# Fitting a minibinder to a Streptomyces ricin-domain protein

The target is a ricin domain-containing protein from Streptomyces, and the sequence used here may cover only one domain of it.

Target sequence: MSSTLTRLASGVAALTAAVTFPVVTASPAAAEDSVQLQTGPKKCLEIKDGSSEDNAPLQQNSCSGEDWQRFTFEKSASGYEIKTFAGKCLMLGGQGRREGSPIVQNPCDKPSFHKDFRLHAQGDLVAIALYGFFLQVKDYSTLNGAPVVLERPAIDGSVQIFKRVK

Starting binder, 75 residues long: MKKPKDLKDFIEAEKEFWKLLDEYFEKYGPPKGHKKIKSYKDLTDKQLSKLMDAFFRKLKKGEDPDDLDDIFKVL

The predicted pose of the binder on its target:
């Protein structure tokens, strides 16, 4: 009487590992340490549309209290990283270091000279610089959706000062 | 240049750096050992960052940062 060989078909269901690049850094205390950055017209800096995507731009909008209007300042060896609600770093956008260059969010694994800001602070007031260029709302706009750009020091430096609000 | 003490002083220090840098190239041309650097536009982002860091280190120590030849040594 022949022995029945039971072949267990090894159904190793390979879980389709979605190829995700895990560039999201954990932000261990973001909510407690986070601040709004308020502009002269009493608006807030934000990541456009609350986007979690790379290259999402920094802009001015009405203060809403939403997480994408909150930032943490984290000391690094070369200055300060400015973390977004998405766990990304504010940094120089794709045009390089020239006047008018946009600020965007991207993973924090980029060179320090694109994302490590010099912070000039007095109380809750801050000016934010990247190797001699300051963050500024483009053209001193008071409008919602106005982009934040890098500029050389303005004659009226107040347009390059933000208020940190907890 | 005075040691900066408040926010306006630090902003003026950044303005002074740009003035000194532009005047340096106008008066002296390329810094010693860097013949291809004829204006700030010839500096890479990394090089400009290094110069700014050196400038502010001198200011924070109360040293005179006006000697850009010394500052250019960080390149």
């Amino acid at each position: 009487m022949s022995s029945t060989l039971t072949r267990l078909a090894s159904g190793v269901a390979a879980l389709t590992a979605a190829v995700t690049f895990p560039v999201v850094t954990a932000s261990p205390a973001a909510a407690e340490d986070s601040v709004q950055l308020q502009t002269g017209p009493k608006k807030c800096l934000e990541i456009k549309d609350g986007s979690s995507e790379d290259n999402a731009p920094l802009q001015q909008n009405s203060c809403s209290g939403e997480d994408w209007q909150r930032f943490t300042f984290e000391k690094s060896a070369s200055g300060y990283e400015i973390k977004t609600f998405a766990g990304k770093c504010l940094m120089l956008g794709g045009q390089g270091r020239r006047e008018g260059s946009p600020i965007v969010q991207n993973p924090c694994d980029k060179p320090s000279f694109h994302k490590d800001f010099r912070l000039h602070a007095q109380g809750d007031l801050v000016a934010i610089a990247l190797y001699g260029f300051f963050l500024q709302v483009k053209d001193y706009s008071t409008l919602n959706g106005a982009p934040v750009v890098l500029e050389r020091p303005a004659i009226d430096g107040s347009v390059q000062i933000f208020k940190r609000v907890k | 240049m005075k040691k900066p003490k408040d926010l306006k002083d630090f902003i003026e220090a950044e303005k002074e750096f740009w003035k000194l840098l532009d005047e340096y190239f106008e008066k002296y041309g390329p810094p010693k050992g860097h013949k291809k650097i004829k204006s700030y536009k010839d500096l890479t982002d990394k090089q400009l960052s290094k110069l700014m860091d050196a400038f502010f280190r001198k200011l924070k120590k109360g040293e005179d940062p006006d000697d850009l030849d010394d500052i250019f040594k960080v390149l």

The site spans target strands bearing Arg118, His120, Ala127 and Phe134, along with loops that hold Tyr131 and Pro153. The binder meets it mainly with two helices. Below, residues numbered up to 75 are the binder's, and higher numbers are the target's.

Every structure described here, and every gain, loss or tie, is a computational estimate rather than a measurement. Each mutant is made from and compared with the template, the best design up to that point.

## The strands and their neighbors

What does Glu14Arg + Leu48Gln do to the starting design? It is predicted to diminish binding sharply. In helix 1, Glu14 forms a salt bridge with target Arg118 and a hydrogen bond with His120, while Leu48 in helix 2 rests on Tyr131. The mutant cannot be placed reliably. Repulsion between arginines is a plausible cause, though the polar swap at 48 may contribute.

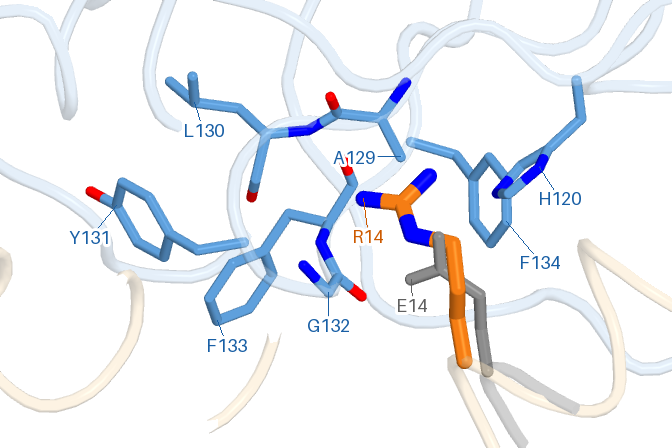
Glu14Arg overlaid on the template's pose near target His120, Tyr131 and Phe134, with the old side chain gray, the new one orange and target residues blue. Dashes in these pictures mark polar contacts in a single prediction; a bond that most other predictions lack is treated as absent in the text.

How does Leu7His + Thr44Gln + Phe56Asp fare? It is expected to reduce affinity greatly, and its position on the target is uncertain. Leu7 in helix 1 lies against target His120, Leu125 and Ile161, and Phe56 in helix 2 covers Arg118 and His120. Making both polar probably sacrifices useful packing. The loop residue Thr44 has no lasting contact to lose.

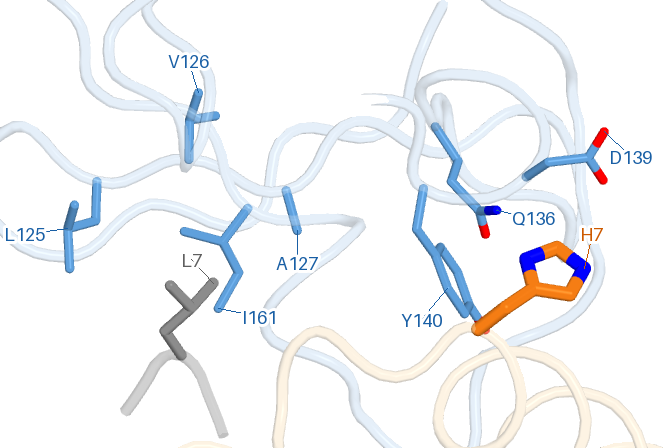
Leu7His overlaid on the template's pose near target Leu125, Ala127 and Ile161.

What about Ile11Phe + Met52Val? This mutant is predicted to bind more tightly and becomes the template. In helix 1, Phe11 keeps isoleucine's contacts with target Ala127, Phe134 and Ile161 and also reaches Gly157 and Gln160. In helix 2, Val52 holds Tyr131 but lets go of Gly132. The ring seems to fill a largely nonpolar patch better, although the two mutations are not tested apart.

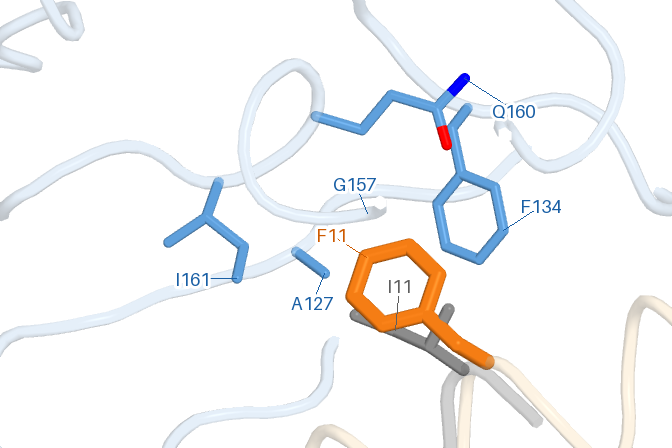
Ile11Phe among target Ala127, Phe134, Gly157, Gln160 and Ile161.

Does Phe10Met + Lys41Glu change anything? The pair is predicted to be harmless but no real advance, so the template stays. Phe10 in helix 1 touches target Arg118, His120, Ala129 and Phe134, whereas methionine keeps only His120. In the loop, Lys41 merely brushes Arg97 and Arg98, and glutamate finds no steady partner. A broad ring at 10 appears optional.

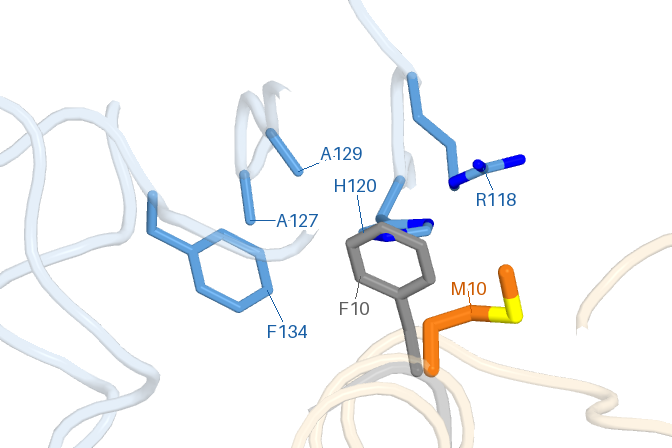
Phe10Met beside target Arg118, His120, Ala129 and Phe134.

## Around target Tyr131

What happens with Trp18Glu + Asp45Ile + Asp53Trp? Binding is predicted to be far weaker, with no dependable pose. Trp18 in helix 1 lies across target Gly132, Phe133, Arg152 and Pro153 and hydrogen-bonds to the Gly132 backbone. In helix 2, Asp45 pairs with Arg97 and hydrogen-bonds to His114 and Tyr131, while Asp53 pairs with Arg118. Each replacement changes the chemistry drastically, so none can be singled out.

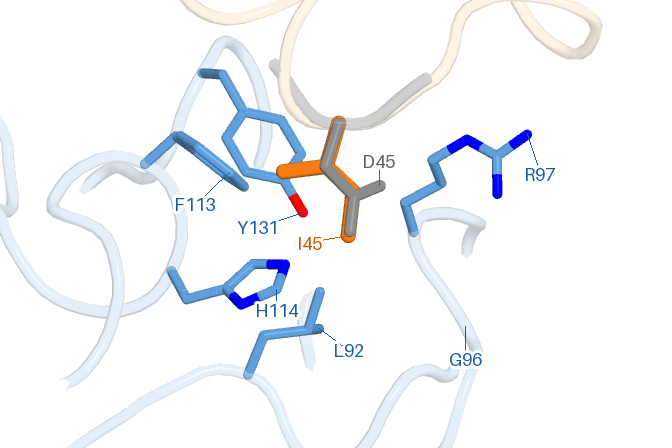
Asp45Ile overlaid on the template's pose near target Arg97, Phe113, His114 and Tyr131.

And the shorter side chains of Glu14Asp + Val52Ala? They are expected to reduce affinity. Asp14 still pairs with target Arg118, and Ala52 still touches Tyr131. Elsewhere, however, Asp53 loses its salt bridge to Arg118 and Asp45 its hydrogen bond to Tyr131. The cost may come from helix 2 sitting less snugly.

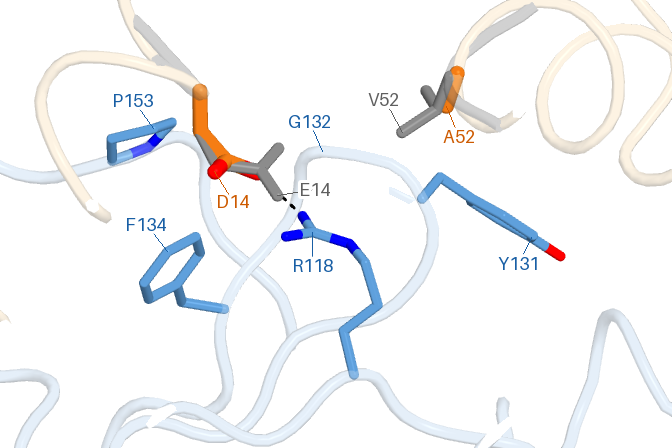
Glu14Asp and Val52Ala near target Arg118, Tyr131 and Phe134, with the old binder overlaid on the new pose.

How does the target take Lys5Asp + Asp45Glu + Val52Ile? The combination is predicted to diminish binding. Glu45 only packs against target Tyr131, giving up aspartate's links to Arg97, Phe113 and His114. Ile52 touches Tyr131 as valine does, and position 5, in a loop, loses just a faint contact with His120. Since the charge at 45 is unchanged, side-chain length seems to matter there.

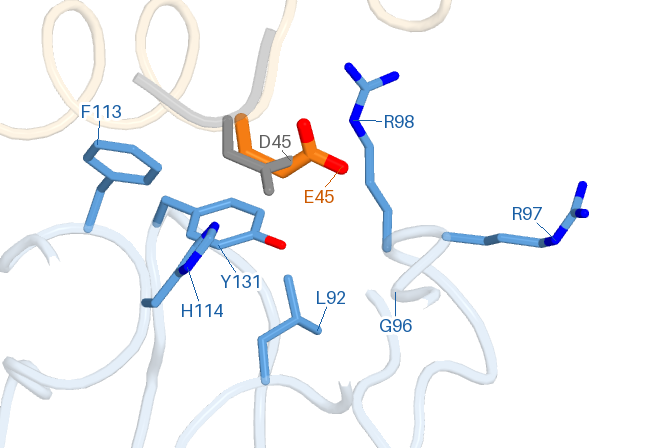
Asp45Glu near target Arg97, Phe113, His114 and Tyr131.

## The binder loop leading into helix 2

Where does Tyr40Phe + Lys46Phe + Ser49Gly land? It is predicted to bind more weakly. Without its hydroxyl, loop residue 40 loses a hydrogen bond to target Glu99, though its backbone bonds to Arg98. In helix 2, Phe46 meets Phe113 as lysine does, but Gly49 hardly reaches Tyr131. Asp45 also loses its hydrogen bonds to His114 and Tyr131, so the cost may be shared.

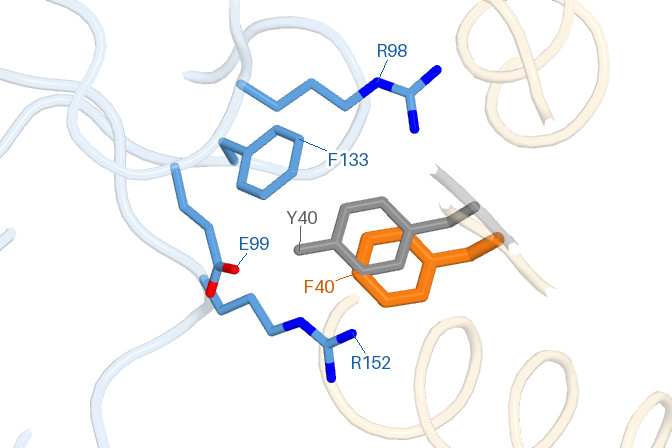
Tyr40Phe near target Arg98, Glu99, Phe133 and Arg152.

What comes of two loop mutations, Asp6Asn + Leu43Ile? They are expected to enhance affinity, and both join the template. Ile43 keeps leucine's backbone hydrogen bond to target Arg97. Asn6 gives up a backbone hydrogen bond to His120 and only grazes Gln122. These contacts do not explain the gain.

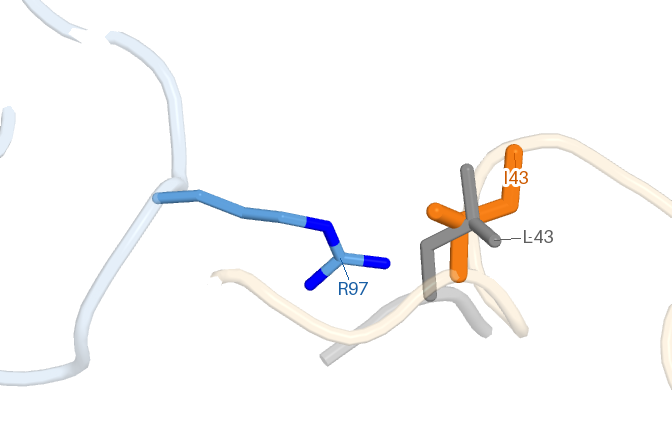
Leu43Ile beside target Arg97.

## Helix 1 and the loop contacts

What is the effect of Phe10Tyr + Glu14Ser? The pair is predicted to boost binding and is carried forward. Tyr10 adds a hydrogen bond to target His120 and reaches Phe134. Ser14 gives up glutamate's bonds to Arg118 and His120, instead nestling against Phe134 and Pro153. The salt bridge at 14 therefore looks dispensable, perhaps because tyrosine takes over at His120 and Asp53 still serves Arg118.

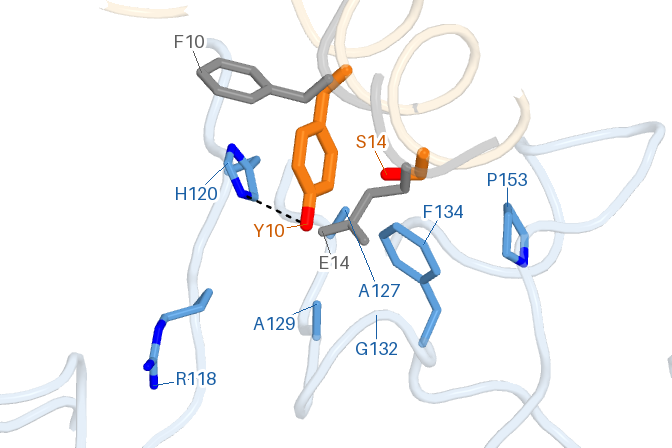
Glu14Ser and Phe10Tyr near target Arg118, His120, Phe134 and Pro153.

Back in the loop, what does Tyr40Leu + Ile43Asn do? It is predicted to be very harmful, leaving no convincing placement on the target. In this template, Tyr40 packs against target Arg98 and hydrogen-bonds to it and to Glu99, while the Ile43 backbone bonds to Arg98. Leucine lacks both ring and hydroxyl, a likely cost, though asparagine could also unsettle the loop.

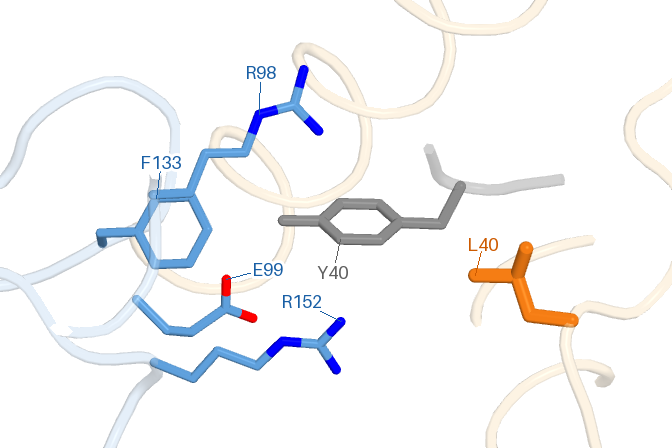
Tyr40Leu overlaid on the template's pose near target Arg98, Glu99 and Phe133.

How about the aromatic pair Lys15Tyr + Asp53Trp? Affinity is expected to fall steeply. Lys15 in helix 1 lies along target Pro153 and Ile155 and hydrogen-bonds to the backbone of Ala154 and Ile155, whereas tyrosine keeps only Pro153. Trp53 touches Arg118 but cannot form a salt bridge. Ring packing seems a poor exchange for these charged side chains.

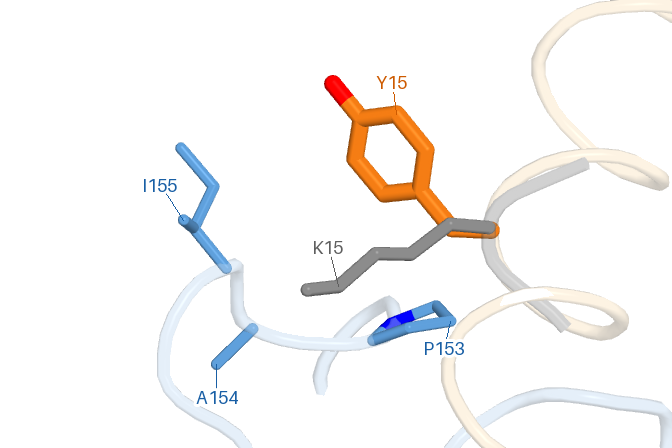
Lys15Tyr beside target Pro153, Ala154 and Ile155.

What follows from Tyr10Thr + Lys15Arg + Leu48Ile? This mutant is predicted to bind more tightly and takes over as the template. Thr10 retains only packing against target His120, and Arg15 keeps most of lysine's contacts, including the bond to the Ala154 backbone. Ile48 stays on Tyr131 while switching from Arg98 to Arg97. Tyr40 likewise leaves Arg98 and Glu99 for Arg97 and Phe133. That rearrangement may help, but no single mutation can take the credit.

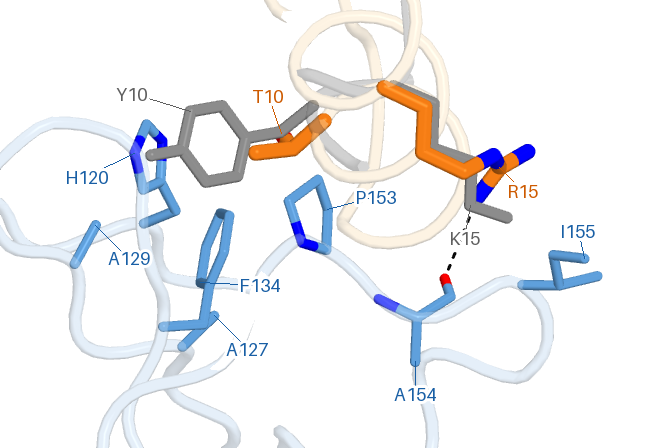
Lys15Arg and Tyr10Thr near target His120, Phe134, Pro153, Ala154 and Ile155.

## The patch between target Phe134 and Ile161

What does Phe11Asp + Arg15Lys bring? It is predicted to diminish binding severely, and no trustworthy pose emerges. Lysine at 15 serves well in earlier templates, so suspicion falls on Asp11. It would put a charge where the ring meets target Ala127, Phe134 and Ile161, which offer nothing to offset it.

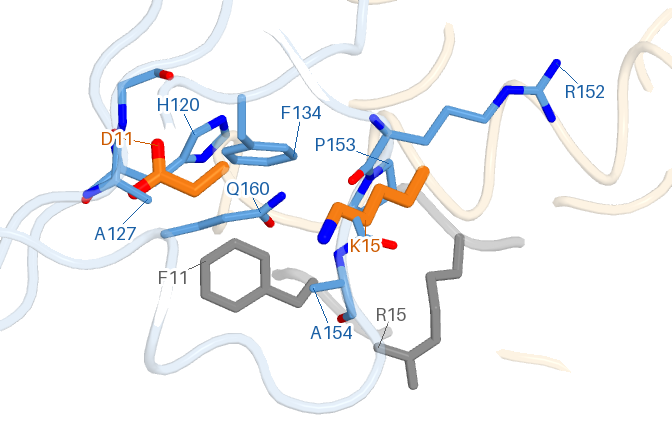
Phe11Asp and Arg15Lys overlaid on the template's pose near target Ala127, Phe134, Pro153 and Ala154.

How does Phe11Asn + Tyr40Lys compare? It is predicted to bind much more weakly. Asn11 hydrogen-bonds to target Gln160 and the Ala154 backbone but loses all of the ring's packing. Lys40 keeps none of tyrosine's hold on Arg97, Tyr131 and Phe133. The new hydrogen bonds apparently cannot make up for losing both aromatic side chains.

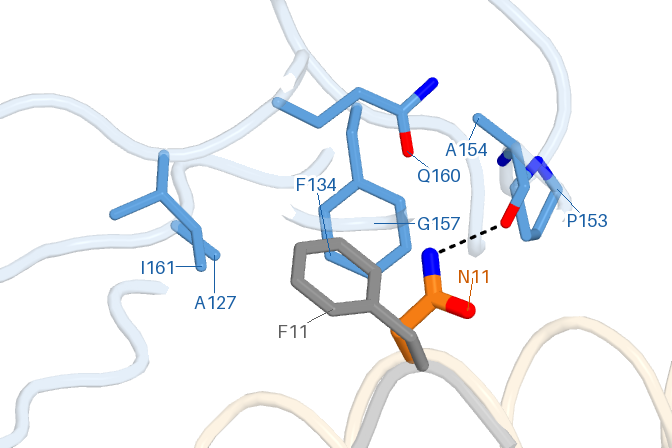
Phe11Asn near target Phe134, Ala154, Gln160 and Ile161.

And Phe11His + Ser14Thr? This pair is expected to reduce affinity greatly. His11 touches target Phe134 and Gly157 and hydrogen-bonds to Gln160, but misses Ala127 and Ile161. Thr14 packs against Gly132 in place of serine's hydrogen bond to that backbone. Trp18 and Asp22 both lose Arg152, which suggests that the disturbance spreads along helix 1.

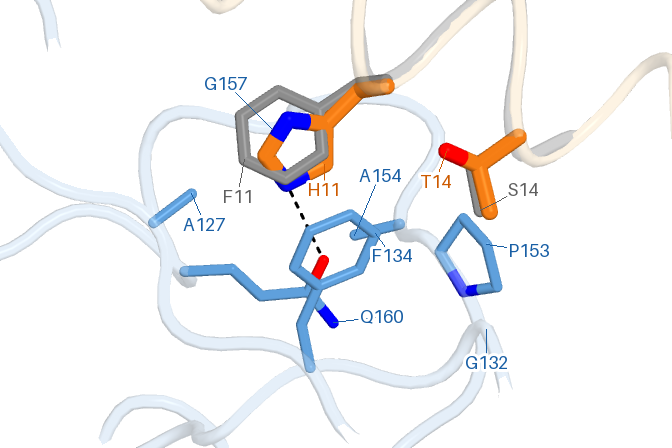
Phe11His and Ser14Thr near target Ala127, Gly132, Phe134 and Gln160.

What is the result of Leu7Val + Phe11Gln? It is predicted to be strongly harmful. Val7 picks up target Ala121 and Ala127 but loses His120, Leu125 and the backbone bond to Gln122. Gln11 still touches Phe134 and Ile161 and bonds to the Gly157 backbone, yet leaves Ala127 and Gln160. Although each comes with another mutation, the polar replacements at 11 together suggest that this patch prefers a hydrophobic side chain.

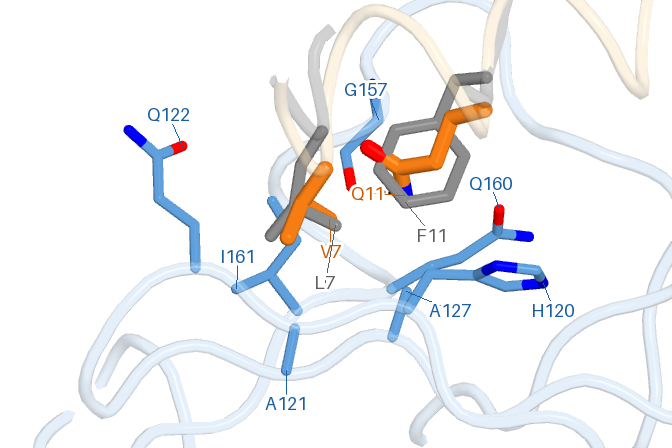
Phe11Gln and Leu7Val near target His120, Gln122, Ala127, Gly157 and Ile161.

## What the target wants

The best design is the template carrying Asp6Asn + Phe10Thr + Ile11Phe + Glu14Ser + Lys15Arg + Leu43Ile + Leu48Ile + Met52Val. It is predicted to bind far more tightly than the starting design, with a confidently modelled interface.

Final binder: MKKPKNLKDTFEASREFWKLLDEYFEKYGPPKGHKKIKSYKDITDKQISKLVDAFFRKLKKGEDPDDLDDIFKVL

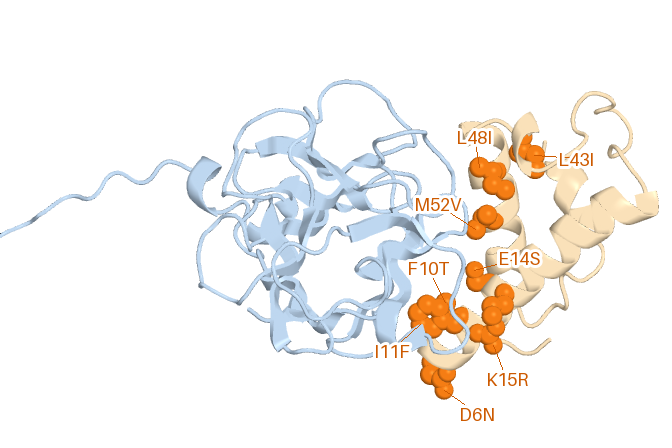
The final complex, with the target pale blue, the binder pale orange and side chains that differ from the start as orange spheres.

On helix 1, the predictions favor hydrophobic bulk: leucine at 7 against target Leu125 and Ile161, phenylalanine at 11 between Phe134 and Ile161, and tryptophan at 18 across Phe133 and Pro153. They also favor a small serine at 14, lysine or arginine at 15 to reach the Ala154 backbone, and Asp22 opposite Arg152. Position 10 tolerates varied side chains.

In the loop and helix 2, they favor Tyr40 for its ring and hydroxyl, and aspartates at 45 and 53 opposite target Arg97 and Arg118. Nonpolar side chains at 48, 52 and 56 cover Tyr131, Gly132 and His120.

Because mutations always come in groups, the warnings are inferences. The predictions argue against polar or charged residues at 11, replacing Tyr40, lengthening Asp45 or removing its charge, and putting tryptophan at 53.